The target is NrdR, a bacterial repressor of ribonucleotide reductase genes. Its site combines a largely hydrophobic helical surface with charged side chains and loops around it.

Target sequence: MVVTTRCGVMKCPFCANDETSVLESRVSEDGQSLRRRRECDKCQKRFTTFERVEGPTIFVIKRDGSRQPFDRRKIISGTVKSFDKRPVSVEAITQLADDVEREVRRKEVSEITSRAIGKMVLKRLKAIDKVTWLRFASVYFELNDINEFEKLIDKLSS

Starting minibinder, 93 residues: DEDEEPKELYKKFPSRKSFLRYLAEILFDILLAVLKHPSPGKAKEIDELVDEIIALYNVIRKAYKADSLTLEEAIEYLRRLYRIIEKAEKLLA

Folding the sequences together gives this model.
């Protein structure tokens, strides 16, 4: 615990003063992120900071062969349309993205396909909302064929 | 004449498997349309409709694999399909 005694204090995003006070700290349930509510000692404005473990960069290989850095926020944005008008909380969507990121990082790889990530998302959507799962799966499998619909229905039942 | 139209439609198919495939393809098209067009404030009705579509599809699949279908079953499956179409039209309107 020694090593990283500190690198410095977060500067106020409003006035750049480097003396801020922590009003509240909450550690996430898995212990991997830390939320702090801060107040600037100079301008008295309040802001929230988040700390997470920075992992090695993982690249996502898209269907067209291009590569993008892994970004958990793209999981959220990529599922949002499937949740449209569904009774699913923002917290459940955020937890889904955290769970998928954890699974990706656990594989200890430098590259992963977007298809593999989509499978991880599908696995978790099934327990959250059946219609959302079906919407996402219909796009993920590119359903044009009733035989693929049959496979989809079989996966929903298992 | 409540059964005449479904009965006459069923008779136009050369086999019971071709009829069952026709129904399954219509159900697939309806499901995709319902999934792609969310309706505000109708989550429960969409849940129920999706369940009805899947239930009818599973019955059709069983009949297809068994190569078994009575006229009465064919009329019933068409009647269920008509109800699904009507509900889908209301939701997608």
């Amino acid at each position: 615990m020694v090593v990283t005694t500190r690198c410095g204090v977060m500067k106020c995003p409003f006035c750049a003063n480097d003396e801020t006070s922590v009003l509240e700290s909450r550690v996430s349930e898995d212990g991997q992120s830390l939320r702090r509510r801060r107040e600037c000692d100079k301008c008295q404005k309040r802001f929230t900071t988040f700390e997470r473990v920075e992992g090695p960069t993982i690249f996502v290989i898209k269907r067209d062969g291009s590569r993008q850095p892994f970004d958990r926020r793209k999981i959220i944005s990529g599922t949002v349309k499937s949740f449209d008008k569904r009774p699913v909380s923002v917290e459940a969507i955020t937890q889904l993205a955290d769970d998928v990121e954890r699974e990706v990082r656990r594989k200890e790889v430098s590259e992963i396909t977007s298809r593999a990530i989509g499978k991880m998302v599908l696995k978790r959507l099934k327990a959250i909302d059946k219609v959302t799962w079906l919407r996402f799966a219909s796009v993920y499998f590119e359903l044009n064929d009733i035989n693929e619909f049959e496979k989809l229905i079989d996966k929903l039942s298992s | 004449d409540e059964d005449e139209e479904p009965k006459e439609l069923y008779k136009k198919f050369p086999s019971r498997k071709s009829f069952l495939r026709y129904l399954a393809e219509i159900l697939f098209d309806i499901l995709l349309a319902v999934l792609k067009h969310p309706s505000p404030g109708k989550a429960k009705e969409i849940d129920e409709l999706v369940d009805e579509i899947i239930a009818l599809y599973n019955v059709i699949r069983k009949a297809y694999k068994a190569d078994s279908l009575t006229l009465e079953e064919a009329i019933e499956y068409l009647r269920r399909l008509y109800r699904i179409i009507e509900k889908a039209e209301k939701l997608l309107a």

All structures and effects described here are computed, not measured. Each mutant is built on and compared with the working design, the best one so far. Edited residues always belong to the binder.

The first mutant combines Ser39Asp and Asp47Ile. Ser39, in the loop between helices 2 and 3, grazes target Lys85, while Asp47 in helix 3 forms a salt bridge with target Arg86 near the like-charged Asp129. For this pair, predicted binding is lower, and both edits are dropped. No reliable pose emerges. Isoleucine cannot keep the bridge, a plausible cost, though either edit could be responsible.

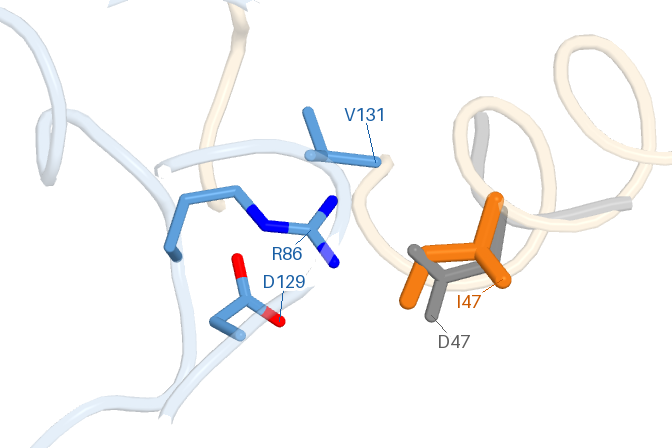
Asp47Ile laid onto the earlier pose by target Arg86, Asp129 and Val131, with the old side chain gray, the new one orange and target residues blue. In every panel, a dashed line is a polar contact in that particular model; a bond that most other predictions lack is treated as absent in the text.

Next come Ser39Gln, at the same light Lys85 contact, and Tyr57Phe in helix 3, where tyrosine rests on target Phe149 and Glu150. When you put these into the binder, predicted affinity rises, and both enter the working design. Gln39 still only brushes Lys85, whereas Phe57 adds target Ile146 and Ile153. Losing the hydroxyl may let the ring settle among hydrophobic neighbors, although the edits are not tested separately.

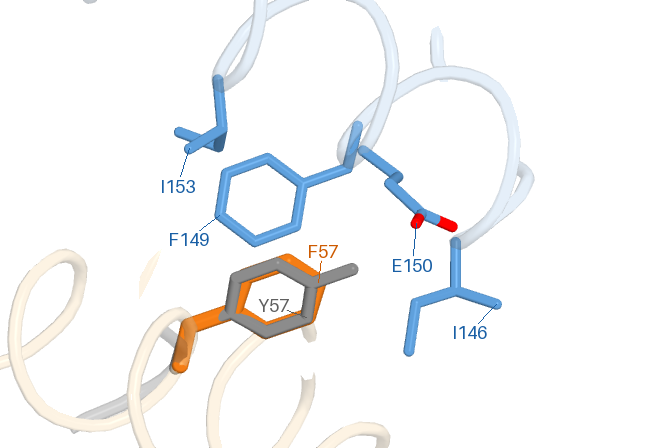
Tyr57Phe with target Ile146, Phe149, Glu150 and Ile153.

Asp51Pro and Arg61Ile both alter helix 3, where Asp51 pairs with target Lys130 and Arg61 with target Glu150 and Asp154. The takeaway is that predicted binding deteriorates sharply, so neither stays. The binder has no dependable placement, perhaps because those salt bridges are removed and proline also disrupts helical hydrogen bonding.

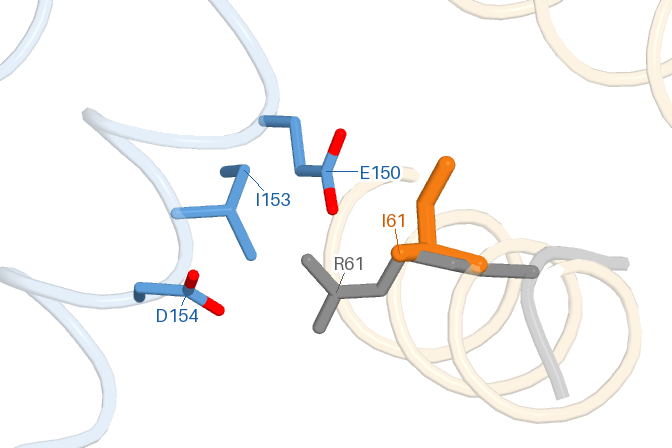
Arg61Ile with target Glu150, Ile153 and Asp154.

Pro38Gln replaces a loop proline lying against target Asp84, Lys85 and Arg135. It likely makes a looser binder than the working design and is set aside. With the pose uncertain, there are no contacts to explain why, though proline may have been steadying the loop.

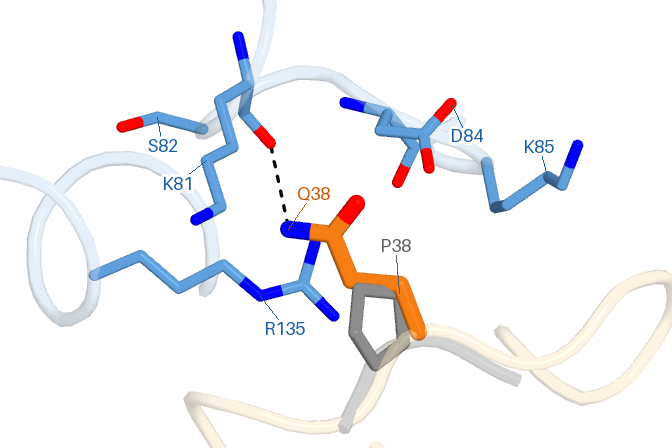
Pro38Gln with target Asp84, Lys85 and Arg135.

Pro38Arg changes that same proline, together with Ala43Tyr in helix 3, where alanine touches target Pro87 and makes a backbone hydrogen bond to Arg86. For this mutant, predicted binding is much lower, and it is discarded. No convincing complex forms. Arginine may be repelled by target Lys85 and Arg135, or tyrosine may be too bulky.

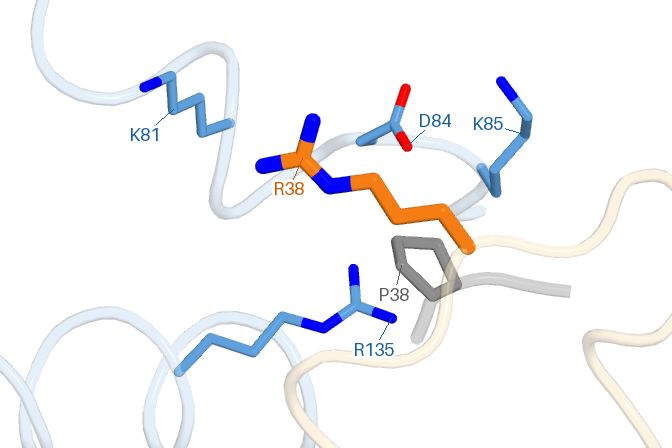
Pro38Arg with target Asp84, Lys85 and Arg135.

Phe28Leu sits in helix 2, where the ring contacts target Leu143, Asn144, Asp145, Ile146 and Phe149. With leucine in place, predicted affinity rises, and the edit is kept. Leu28 retains all these partners but Asn144, and binder Glu25 now reaches Ile146. The smaller hydrophobic side chain may let the helix seat more comfortably.

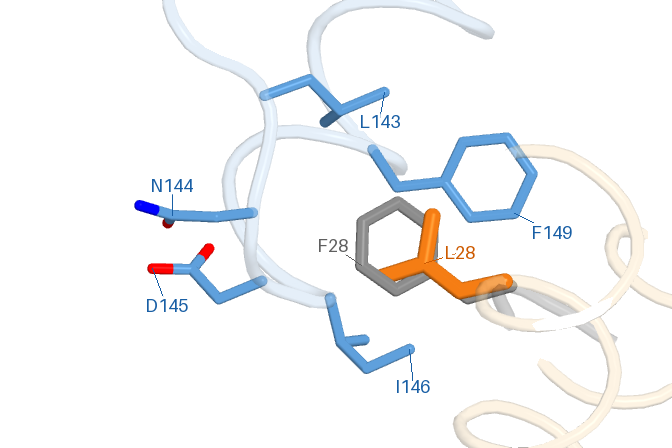
Phe28Leu with target Leu143, Asn144, Asp145, Ile146 and Phe149.

The next mutant pairs Lys36Glu with Pro38Gln. Lys36 in helix 2 has no lasting target contact, and Pro38 now lies against target Asp84 and Lys85. Here predicted binding improves, and both edits carry forward. Gln38 rests on target Arg135, which Glu36 touches lightly. Reversing the charge near that arginine may help. Pro38Gln fared worse alone, so its effect seems to depend on context, which now includes both Glu36 and Leu28.

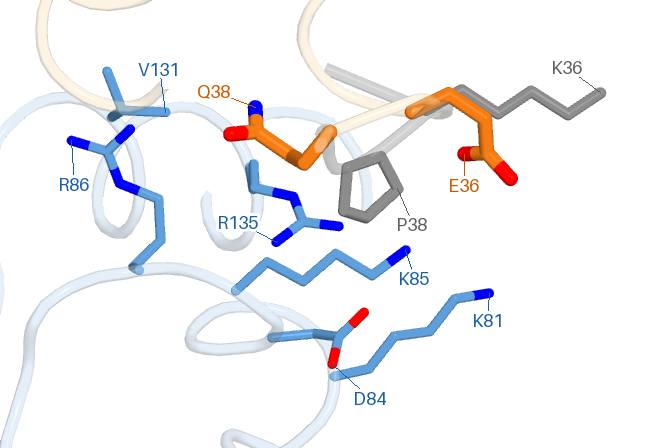
Pro38Gln and Lys36Glu with target Asp84, Lys85 and Arg135.

Ala24Phe and Leu28Phe place two rings in helix 2. Ala24 touches target Ile146, and Leu28 meets Leu143, Asp145, Ile146 and Phe149. The pair likely makes a far looser binder and is not adopted. Its position on the target is unresolved. Earlier designs accommodate Phe28, so crowding from Phe24, or from both rings together, is a reasonable guess.

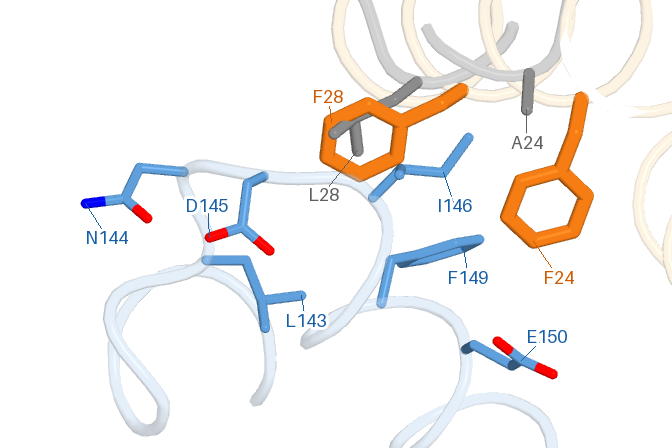
Leu28Phe and Ala24Phe with target Leu143, Ile146 and Phe149.

Leu32Gln changes a helix 2 contact with target Leu143, while Asp47Phe replaces the partner of target Arg86. For these edits, predicted binding is far lower, and the working design stands. No trustworthy pose is found. A hydrophobic contact turns polar and a salt bridge becomes impossible, and either could account for the loss.

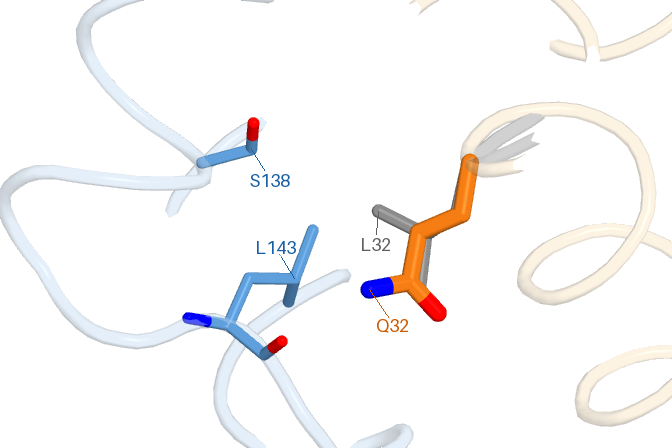
Leu32Gln laid onto the earlier pose by target Ser138 and Leu143.

Leu35Thr alters a helix 2 residue that nestles against target Leu134 and Arg135, with a backbone hydrogen bond to the latter. When you put threonine here, predicted affinity falls steeply, so leucine stays. The mutant cannot be docked with confidence. Threonine is shorter, more polar and less suited to helices, and probably cannot fill leucine's place.

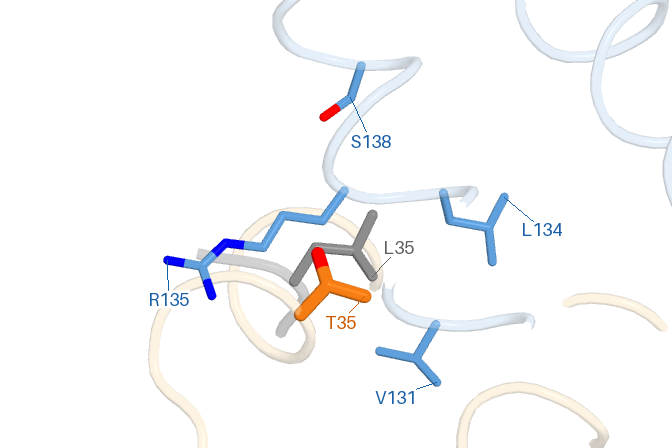
Leu35Thr with target Val131, Leu134, Arg135 and Ser138.

Pro40Leu and Ala43Val enlarge the loop residue against target Lys85 and the helix 3 residue against target Pro87. Predicted binding deteriorates, and both are left behind. Each new side chain keeps the same partner, so the contacts do not explain the decline.

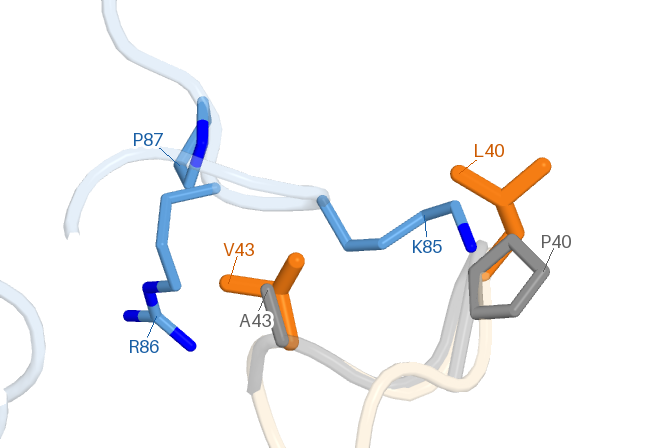
Ala43Val and Pro40Leu with target Lys85, Arg86 and Pro87.

Asn58Phe replaces a helix 3 residue that just reaches target Ile153. It likely makes a much looser binder and is rejected. No clear binding arrangement remains. Despite the hydrophobic neighbor, there may be no room for a ring here.

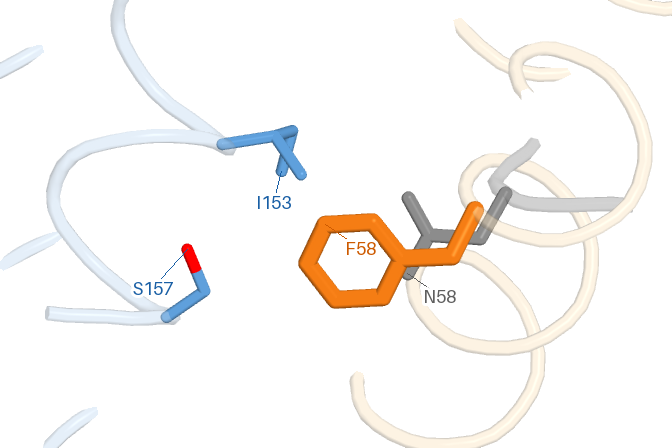
Asn58Phe with target Ile153 and Ser157.

Leu31Phe changes a helix 2 contact with target Phe149, and Pro40Ala changes the loop contact with target Lys85. For this combination, predicted binding is higher, and both join the working design. Phe31 reaches target Leu134, Leu143 and Leu152 as well as Phe149, while Ala40 stays against Lys85. Fuller occupation of this hydrophobic pocket is an appealing explanation, but the loop edit may also contribute.

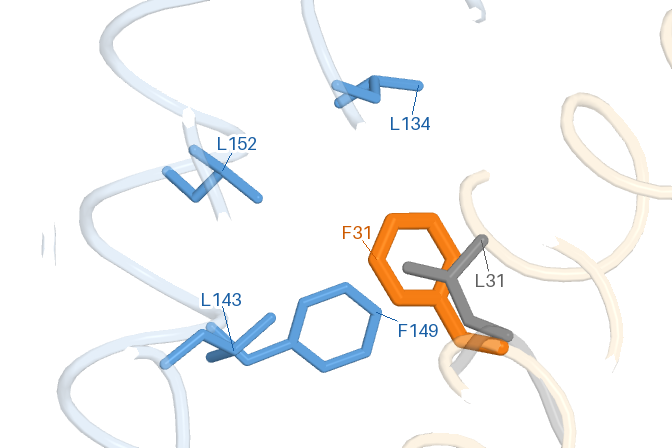
Leu31Phe with target Leu134, Leu143, Phe149 and Leu152.

Phe57Ile and Asn58Gly alter neighbors in helix 3. Phe57 spans target Ile146, Phe149, Glu150 and Ile153, and Asn58 skims Ile153. With both edits in the binder, predicted affinity falls a long way, and neither is retained. Ile57 keeps only Phe149 and Ile153, Gly58 makes no steady contact, and binder Arg61 and Lys65 lose their salt bridges to Glu150. Reduced packing and a more flexible helix may together loosen this end of the interface.

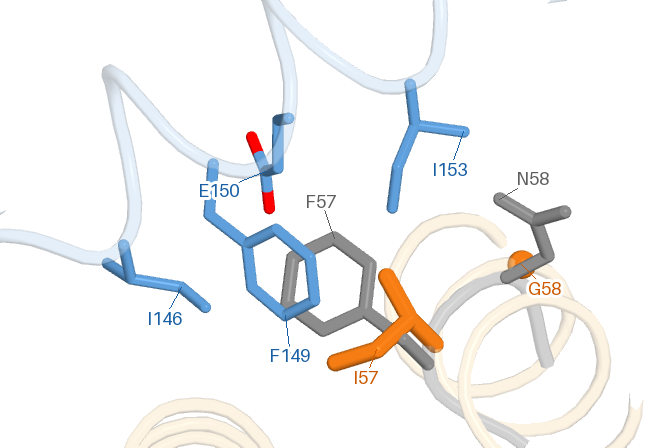
Phe57Ile and Asn58Gly with target Ile146, Phe149, Glu150 and Ile153.

Glu5Asp changes a helix 1 residue with no steady target contact, and Ala24Gly trims the side chain against target Ile146. The takeaway is that predicted binding holds about steady, so the working design is unchanged. Asp5 makes no lasting contact either, Gly24 only grazes Ile146, and binder Leu28 loses touch with it. Those Ile146 contacts may matter little.

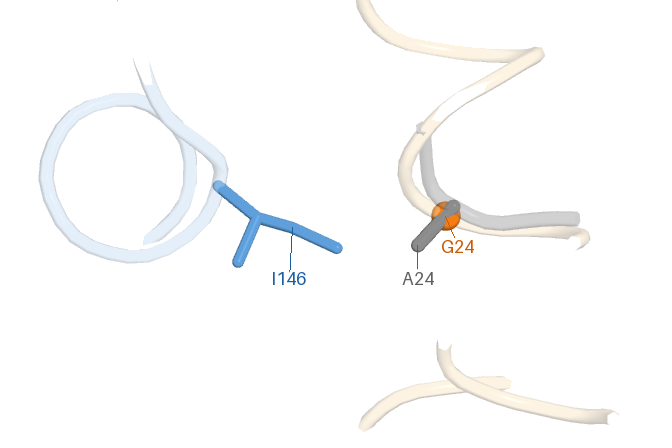
Ala24Gly with target Ile146.

The best design overall carries Phe28Leu, Leu31Phe, Lys36Glu, Pro38Gln, Ser39Gln, Pro40Ala and Tyr57Phe. It is predicted to bind far better than the start, with a confidently modelled interface.

Final sequence: DEDEEPKELYKKFPSRKSFLRYLAEILLDIFLAVLEHQQAGKAKEIDELVDEIIALFNVIRKAYKADSLTLEEAIEYLRRLYRIIEKAEKLLA

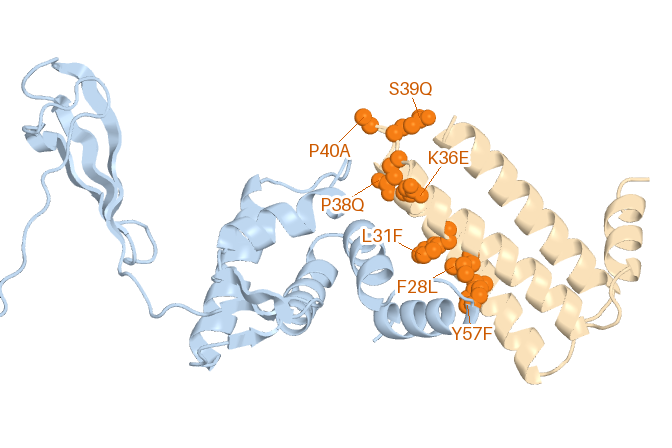
The final complex, with the target pale blue, the binder pale orange and side chains that differ from the start as orange spheres.

The predictions favor well-fitted hydrophobic side chains from helices 2 and 3 against target Leu134, Leu143, Ile146, Phe149, Leu152 and Ile153. On the binder, that means leucine at 28 and 35, where single edits support it, and probably leucine at 32 and phenylalanine at 31 and 57. Around this core, they favor keeping complementary charges: binder Asp47 for target Arg86, Asp51 for Lys130, Arg61 for Glu150 and Asp154, and Lys65 for Glu150. Near target Arg135, binder Gln38 is favored in the company of Glu36 and Leu28.

The predictions argue against threonine at binder position 35 and a large ring at 58. On the weaker evidence of paired edits, they also discourage added bulk at 24 and 43, arginine at 38, hydrophobic replacements for the salt-bridging residues, and proline or glycine within helix 3.